# Shaping a minibinder for a type VI secretion system protein

A histidine on a short helix marks one edge of the binding site on this type VI secretion system protein. Nearby lie a lysine, several hydrophobic side chains and a few acidic ones.

Target sequence: MANLSFLRVEGVKQGLISAGCNTQHSIGKKYQSHHKDEISICAVSHSLMQGEGTPIKREHSPISVTKFIDKSSPLLAQAWANSEQLDCVLTLYRTSGQGRNEGYYEIKLKGARIASISLDIPSVQDEVGEDPQEVVTLAYRDIDWKHLIAGTLGRDRWETQVL

Starting binder, 73 residues: SLRFAKILLRVYEENAEDGNPDAAHNYIKMVLEAVGDPRLIRAFIELYREEFGGSYERMDALLAEFEEALAHH

Here is the predicted structure of the unmutated complex.
Amino acid sequence: MANLSFLRVEGVKQGLISAGCNTQHSIGKKYQSHHKDEISICAVSHSLMQGEGTPIKREHSPISVTKFIDKSSPLLAQAWANSEQLDCVLTLYRTSGQGRNEGYYEIKLKGARIASISLDIPSVQDEVGEDPQEVVTLAYRDIDWKHLIAGTLGRDRWETQVL
Amino acid sequence: SLRFAKILLRVYEENAEDGNPDAAHNYIKMVLEAVGDPRLIRAFIELYREEFGGSYERMDALLAEFEEALAHH
């Protein structure tokens, strides 16, 4: 049921924002050393739409990712405050037919920026409650989709910025 | 709560020690203000002072402001 997803974030000013985010120091006992420099992602949401009319307009939502508060959180907030340009790689994993975790889908974002960060603090008892989460939305200029198992690739550019 | 305060302190420490003290400071300030829960603020102040009291002047000043504000509740 729960999918394993990881996000690598590199900022043009701050460097590798996701560095060290998947270590015992950063996220406790749930760390995964194979993804040391990637943010563990709990949920992903993304929409692509075409409107009616002539000409037909493509529309992209920002990609929404849900994560726990970790070492990257202050740096992502700083990236939002500075409108820092980011390059991001989101990798989705699944359990294979032999029970191994395998990366099967990759989304790469170029010219990305943090559009919003929202805190999601659960109102459950401290001893049983979930850790605080934040929802980060990423607006982008370029997006690549790749199915890592099938080897298929797609890409699009959404709203070229005028410099 | 105490669990949330411990998470925040760990994030502050990791980033301050990794050369990003201003980003760490600004994030903690933002979270404590946005949540606005006196229990979280008091827990963070207690944990911070026990571990790092006097080590970061900017954070010390911030927490003094929060503590003064709580005294008027």
């Amino acid at each position: 049921m729960a999918n394993l997803s990881f996000l690598r974030v590199e900022g043009v000013k701050q460097g590798l924002i996701s560095a060290g985010c998947n270590t015992q120091h950063s996220i406790g006992k749930k760390y995964q050393s194979h993804h040391k420099d990637e943010i563990s992602i709990c949920a992903v949401s993304h929409s692509l739409m075409q409107g009616e009319g002539t000409p037909i307009k493509r529309e992209h939502s920002p990609i929404s990712v849900t994560k726990f508060i970790d070492k990257s959180s202050p740096l992502l907030a700083q990236a939002w405050a500075n409108s820092e340009q980011l390059d991001c790689v989101l990798t989705l994993y699944r359990t294979s037919g032999q029970g191994r975790n395998e990366g099967y889908y990759e989304i790469k974002l170029k010219g990305a920026r943090i559009a919003s960060i929202s805190l999601d603090i659960p109102s459950v008892q401290d001893e049983v409650g979930e850790d605080p989460q934040e929802v980060v939305t990423l607006a982008y200029r370029d997006i690549d989709w790749k199915h890592l198992i099938a080897g298929t690739l797609g890409r699009d550019r959404w709203e070229t910025q005028v410099l | 709560s105490l669990r949330f305060a411990k998470i925040l302190l760990r994030v502050y420490e990791e980033n301050a020690e990794d050369g990003n003290p201003d980003a760490a400071h600004n994030y903690i300030k933002m979270v404590l203000e946005a949540v606005g829960d006196p229990r979280l603020i008091r827990a963070f102040i207690e944990l911070y002072r026990e571990e790092f009291g006097g080590s970061y002047e900017r954070m010390d000043a911030l927490l003094a402001e929060f503590e003064e504000a709580l005294a008027h509740h």

All structures and binding outcomes here come from computation, and none is measured. Every mutation is in the binder, and each design is built on and compared with the current lead, initially the starting sequence.

## Design 1: Ser1Tyr/Leu2Tyr/Phe4Ile

Ser1 and Leu2 make no lasting target contact, while Phe4, in helix 1, rests against target Ile69, Ile121 and Pro132. Do these mutations tighten or loosen the modelled complex?

Prediction: They loosen it greatly and are dropped. No reliable binding arrangement emerges. Bulky rings at the terminus or a smaller residue 4 could be responsible.

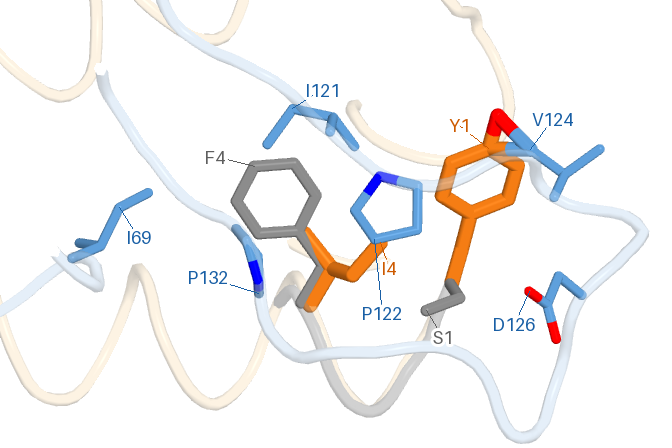
Phe4Ile and Ser1Tyr near target Ile69, Ile121 and Pro132, with old side chains gray, new ones orange and target residues blue. Dashes in these pictures mark polar contacts in a single prediction; the text goes by what most predictions agree on, which may be fewer bonds.

## Design 2: Glu13Lys/Glu14Ser/Asp37Ala

In helix 1, Glu13 grazes target His25. Glu14 touches target His25, Ser26 and Lys71 and hydrogen-bonds to the Ser26 backbone. Loop residue Asp37 has no regular partner. Do the mutations hurt or help predicted binding?

Prediction: They help, and this becomes the current lead. Lys13 lies against target His25, while Ser14 keeps His25 and Lys71. Binder Arg10, Val11 and Glu17 gain contacts with target Ile27, Ile69 and His25, respectively. A smaller residue 14 may let the helix settle better.

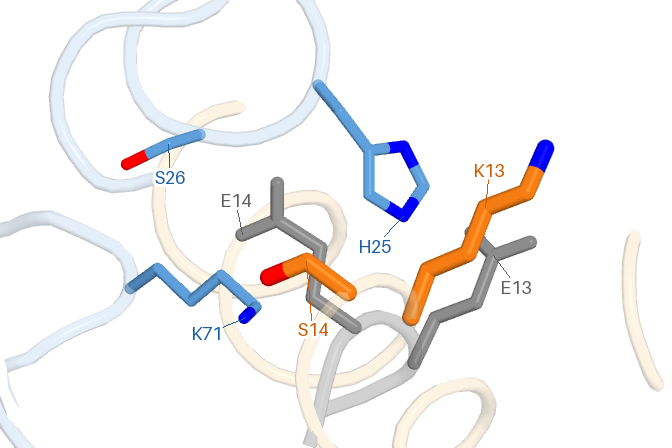
Glu14Ser and Glu13Lys beside target His25, Ser26 and Lys71.

## Design 3: Arg10Gly/Asn15Tyr/Glu17Tyr

Arg10 lies along target His25, Ser26 and Ile27. Asn15 hydrogen-bonds to the target's Lys71 backbone and touches Pro74, and Glu17 hydrogen-bonds to target His25. Is the mutated binder expected to be stickier?

Prediction: No, far less sticky, and the lead stands. The model cannot place it with confidence. Glycine removes a long contacting side chain, and tyrosines probably fit these polar positions poorly.

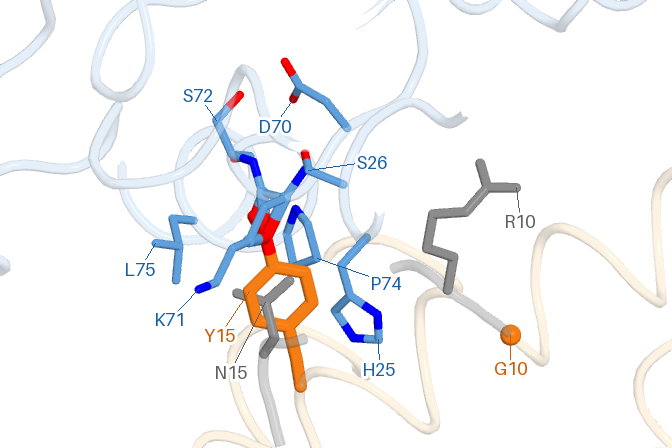
Asn15Tyr and Arg10Gly near target His25, Ser26, Lys71 and Pro74.

## Design 4: Arg10Gln/Tyr27Leu/Val31Leu

Arg10 covers target residues 25 to 27. In helix 2, Tyr27 contacts target Ile69, Ser73 and Pro74 and hydrogen-bonds to Glu134, while Val31 meets target Leu119. Is this change neutral for computed binding?

Prediction: No, it is highly detrimental and is discarded. No dependable complex forms. Leucine cannot supply tyrosine's hydrogen bond, though the other mutations may also contribute.

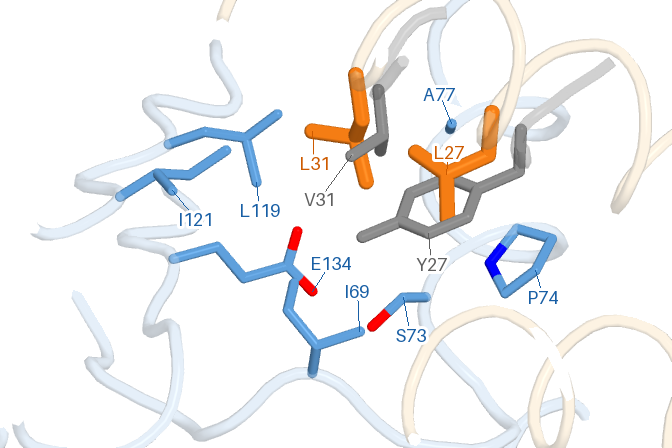
Tyr27Leu and Val31Leu facing target Ile69, Pro74, Leu119 and Glu134.

## Design 5: Phe4Ile/Lys6Glu/Ala34Lys

Phe4 sits on target Ile69, Ile121 and Pro132. Lys6 and Ala34 have no consistent target contact. True or false: these mutations cost some predicted binding.

Prediction: False; binding improves, giving a new lead. Ile4 keeps only target Pro132, and binder Tyr27 loses target Ile69, but binder Ala23 and Ala37 reach target Pro74 and Val124. Glu6 and Lys34 stay off the interface, so the gain has no clear source. Phe4Ile alone evidently does not explain design 1.

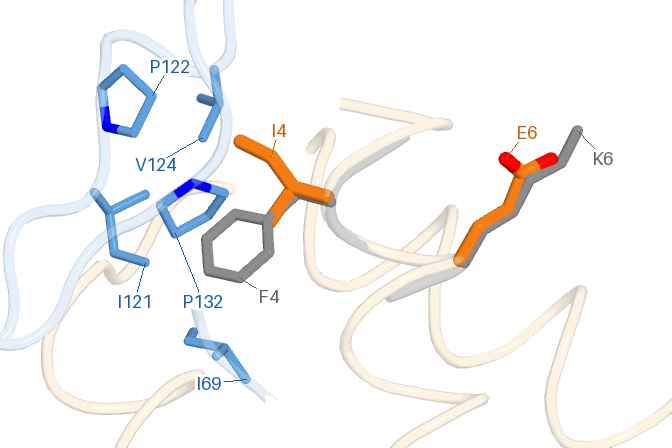
Phe4Ile and Lys6Glu with target Ile69, Ile121 and Pro132.

## Design 6: Lys13Pro/Asp18Thr/Ala37Thr

Lys13 touches target His25, Asp18 forms a salt bridge with target Lys71, and Ala37 meets target Val124. Do the mutations weaken or strengthen modelled binding?

Prediction: They weaken it sharply and are not kept. The binder's position becomes uncertain. Proline probably disrupts helix 1, and threonine has no charge to pair with the lysine.

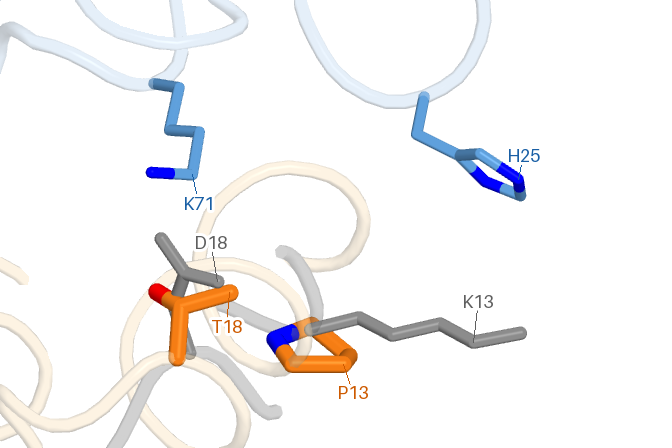
Asp18Thr and Lys13Pro beside target His25 and Lys71.

## Design 7: Arg10Phe/Asn15Asp/Asp18Asn

Arg10 now spans target His25 through Gly28. Asn15 bonds to the backbone of target Lys71, and Asp18 pairs with its charge. Does the computed complex tighten or loosen?

Prediction: It loosens severely, leaving the lead unchanged. No trustworthy arrangement appears. Swapping amide and acid preserves size, but may sacrifice both a hydrogen-bond donor and the salt bridge. Phenylalanine also lacks arginine's polar tip.

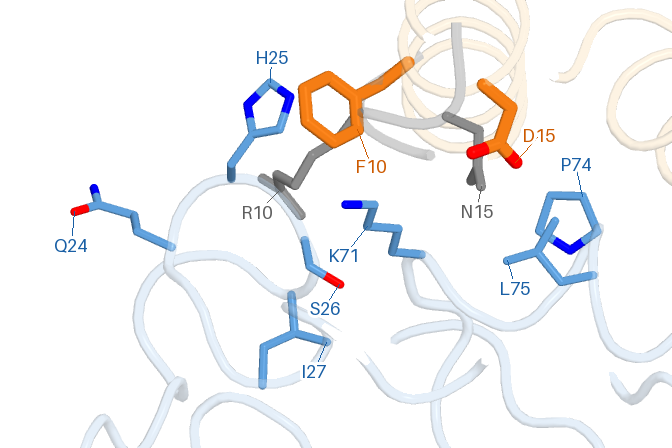
Arg10Phe and Asn15Asp near target His25, Ser26, Ile27 and Lys71.

## Design 8: Arg10Lys/Asn15Ala/Arg39Glu

Arg10 runs along target residues 25 to 28, and Asn15 contacts target Lys71 and Pro74. Arg39, in helix 3, brushes target Val124 and Glu127. Do these mutations hurt or help in the model?

Prediction: They hurt badly and are dropped. The binder has no convincing placement. Keeping a positive charge at 10 does not rescue a design that also loses the Asn15 amide and puts an acid near target Glu127.

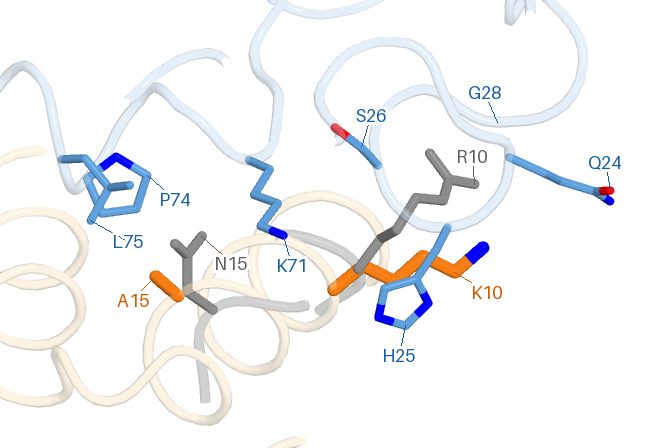
Arg10Lys and Asn15Ala near target His25, Ser26, Lys71 and Pro74.

## Design 9: Lys13Glu/Ser14Glu

Lys13 and Ser14 both touch target His25, and Ser14 also touches Lys71. Is restoring the original glutamates predicted to make the binder stickier?

Prediction: No, less sticky, so the lead stays. Glu14 regains its hydrogen bond to target Ser26, but Glu13 only skims His25. Binder Arg10 and Val11 lose target Gly28 and Ile69. The Lys13/Ser14 pair is favored, perhaps because it seats neighboring residues better.

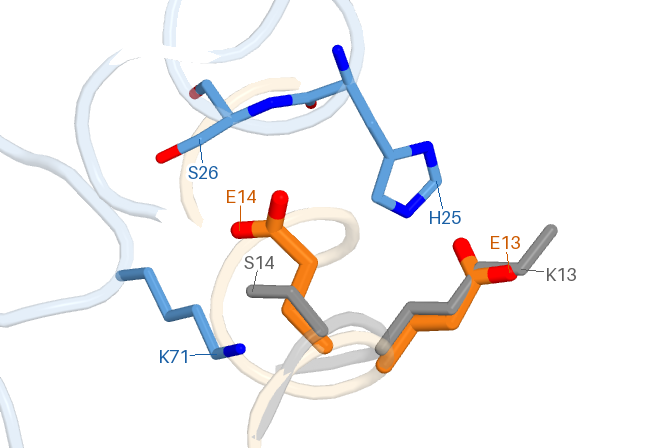
Ser14Glu and Lys13Glu beside target His25, Ser26 and Lys71.

## Design 10: Tyr12Phe/Glu17Asp

Tyr12 has no regular target partner, and Glu17 now only grazes target His25. Is this change neutral for predicted binding?

Prediction: No, it is beneficial and becomes the current lead. Asp17 hydrogen-bonds to target His25, and binder Arg39 to the target's Val124 backbone, although some contacts with target Ile69 and Pro74 fade. The shorter acid may hold its carboxylate in a better position. Phe12 stays off the interface but could help indirectly.

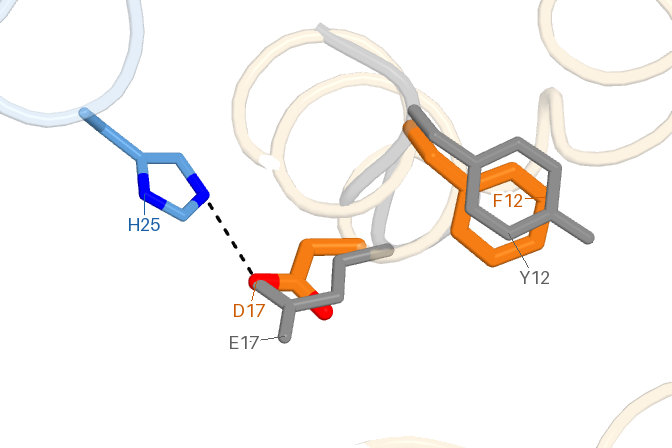
Glu17Asp and Tyr12Phe with target His25.

## Design 11: Lys13Ser/Tyr27Asp

Lys13 leans on target His25. Tyr27 covers target Ile69, Ser73 and Pro74 and bonds to Glu134. True or false: the mutations cost modelled binding.

Prediction: True, a great deal is lost, and neither is kept. No credible complex results. Aspartate would put a negative charge beside hydrophobic residues and an acid, while serine may not reach the histidine.

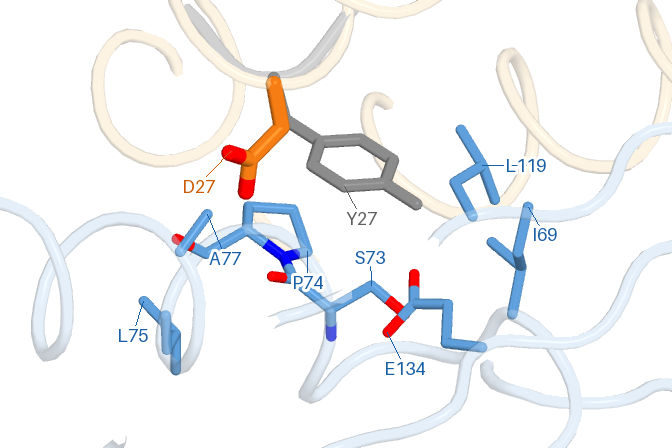
Tyr27Asp, laid onto the earlier design's pose, near target Ile69, Pro74 and Glu134.

## Design 12: Arg10Gln/Asp18Phe/Ala24Pro

Arg10 contacts target residues 25 to 27, Asp18 pairs with target Lys71, and Ala24 brushes target Pro74. Does computed binding weaken or strengthen?

Prediction: It weakens drastically, and the lead stands. The model finds no secure placement. Plausible causes include the shorter residue 10, the missing acid and a proline straining helix 2.

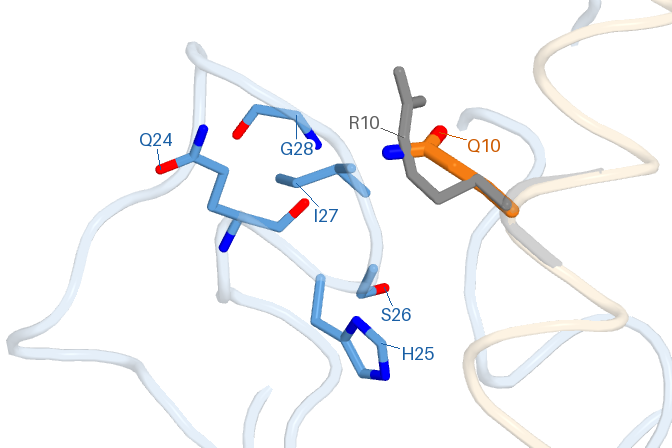
Arg10Gln, laid onto the earlier design's pose, beside target His25, Ser26 and Ile27.

## Design 13: Ile4Lys/Asp18Gly/Arg39Thr

Ile4 rests on target Ile121 and Pro132, Asp18 pairs with target Lys71, and Arg39 bonds to the target's Val124 backbone. Does the modelled complex tighten or loosen?

Prediction: It loosens greatly, and the design is set aside. Lys4 keeps both hydrophobic partners, but Gly18 and Thr39 lose theirs, and binder Tyr27 loses its bond to target Glu134. These polar losses probably outweigh regained contacts with target Ile69 and Pro74.

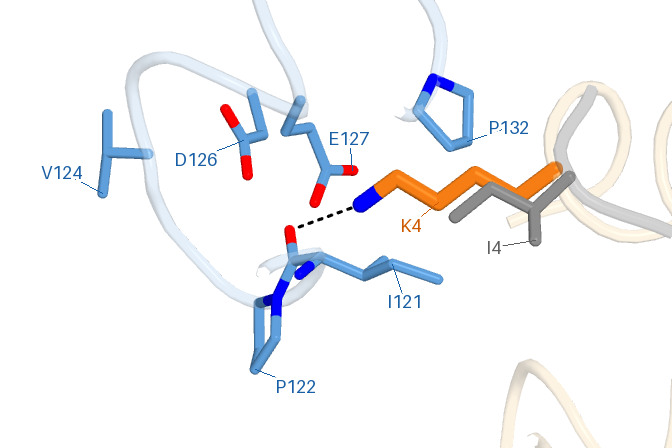
Ile4Lys near target Ile121 and Pro132.

## Design 14: Ser14Glu/Asn15Ala/Arg39Lys

Ser14 touches target His25 and Lys71. Asn15 and Arg39 hydrogen-bond to the backbone of target Lys71 and Val124, respectively. Do the mutations hurt or help predicted binding?

Prediction: They hurt greatly and are dropped. Glu14 touches only target Lys71, while Ala15 and Lys39 make no lasting contact. Binder Arg10 and Val11 lose target Ile27 and Asp70, suggesting that helix 1 sits less snugly.

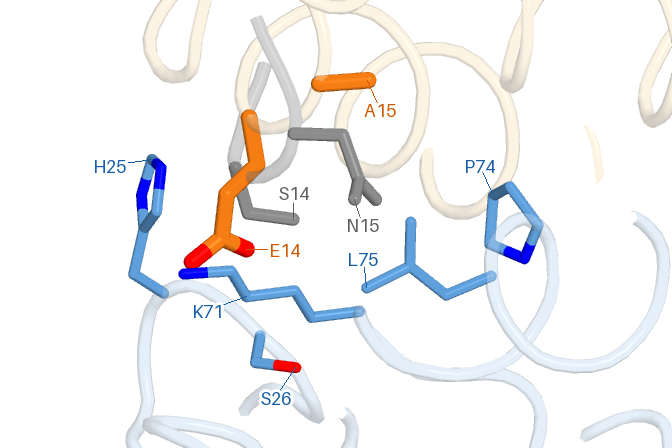
Ser14Glu and Asn15Ala near target His25, Lys71 and Pro74.

## Design 15: Arg3His/Asp18Glu/Asn26Val

Arg3 and Asp18 form salt bridges with target Asp131 and Lys71, respectively, and Asn26 skims target Gln78. Is the mutated binder expected to be stickier?

Prediction: No, less sticky, so the lead remains. Glu18 keeps its salt bridge and binder Arg39 gains one with target Glu127, but His3 offers target Asp131 only a hydrogen bond and Val26 loses touch. The lost charge at 3 may explain the decline.

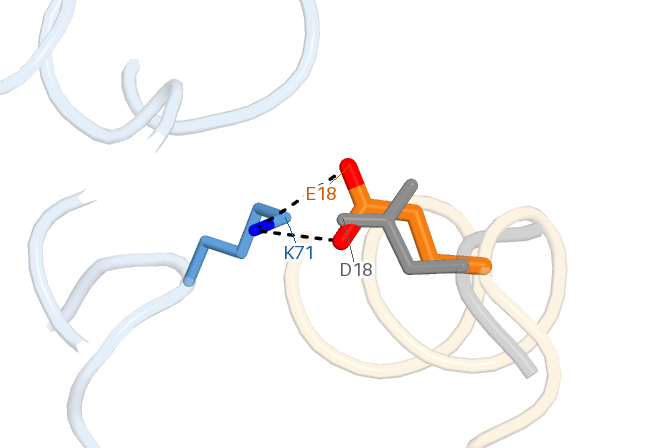
Asp18Glu beside target Lys71.

## Design 16: Asn20Asp/Val31Ala

Loop residue Asn20 brushes target Leu75, and Val31 sits against target Leu119. Is this change neutral in the model?

Prediction: No, it is detrimental and is not kept. Asp20 grazes target Gln14 and Leu75, and Ala31 scarcely reaches target Leu119. Binder Asp18 also loses its salt bridge. Alanine is probably too small, and the added acid may disturb the nearby ion pair.

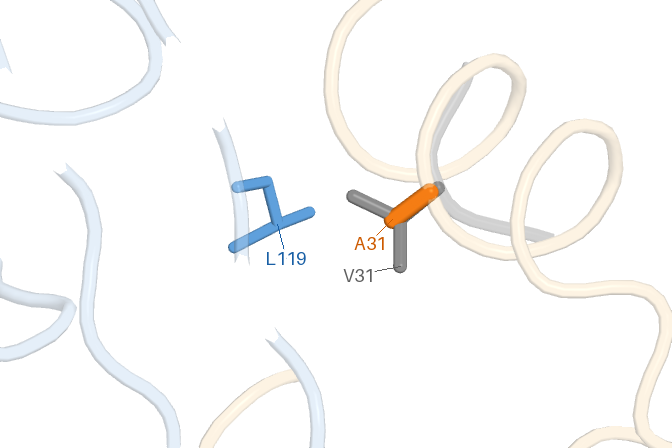
Val31Ala facing target Leu119.

## What the predictions favor

The best overall is design 10, with a confidently modelled interface and far better predicted binding than the start. It carries Phe4Ile/Lys6Glu/Tyr12Phe/Glu13Lys/Glu14Ser/Glu17Asp/Ala34Lys/Asp37Ala.

Final sequence: SLRIAEILLRVFKSNADDGNPDAAHNYIKMVLEKVGAPRLIRAFIELYREEFGGSYERMDALLAEFEEALAHH

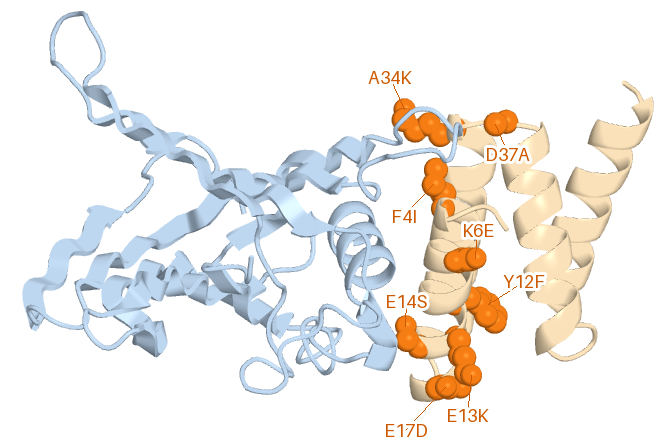
The final complex, with the target pale blue, the binder pale orange and side chains that differ from the start as orange spheres.

Mutations came in groups, so individual preferences are inferences. Around target His25, the predictions favor arginine at binder position 10, lysine at 13, a small serine at 14 and aspartate at 17. Target Lys71 is best served by asparagine at 15 for its backbone and an acid at 18 for its charge.

The hydrophobic patch of target Ile69, Pro74, Leu119, Ile121 and Pro132 is met by binder Ile4, Ile7, Val11, Val31, Val35 and Tyr27, whose hydroxyl also reaches target Glu134. Binder Arg3 and Arg39 hold target Asp131 and the Val124 backbone.

The predictions argue against prolines within the helices, glutamate at 14 and an uncharged residue at 18. Above all, they favor keeping Arg10, Asn15 and Tyr27, since every design that replaces any of them is computed to bind far worse.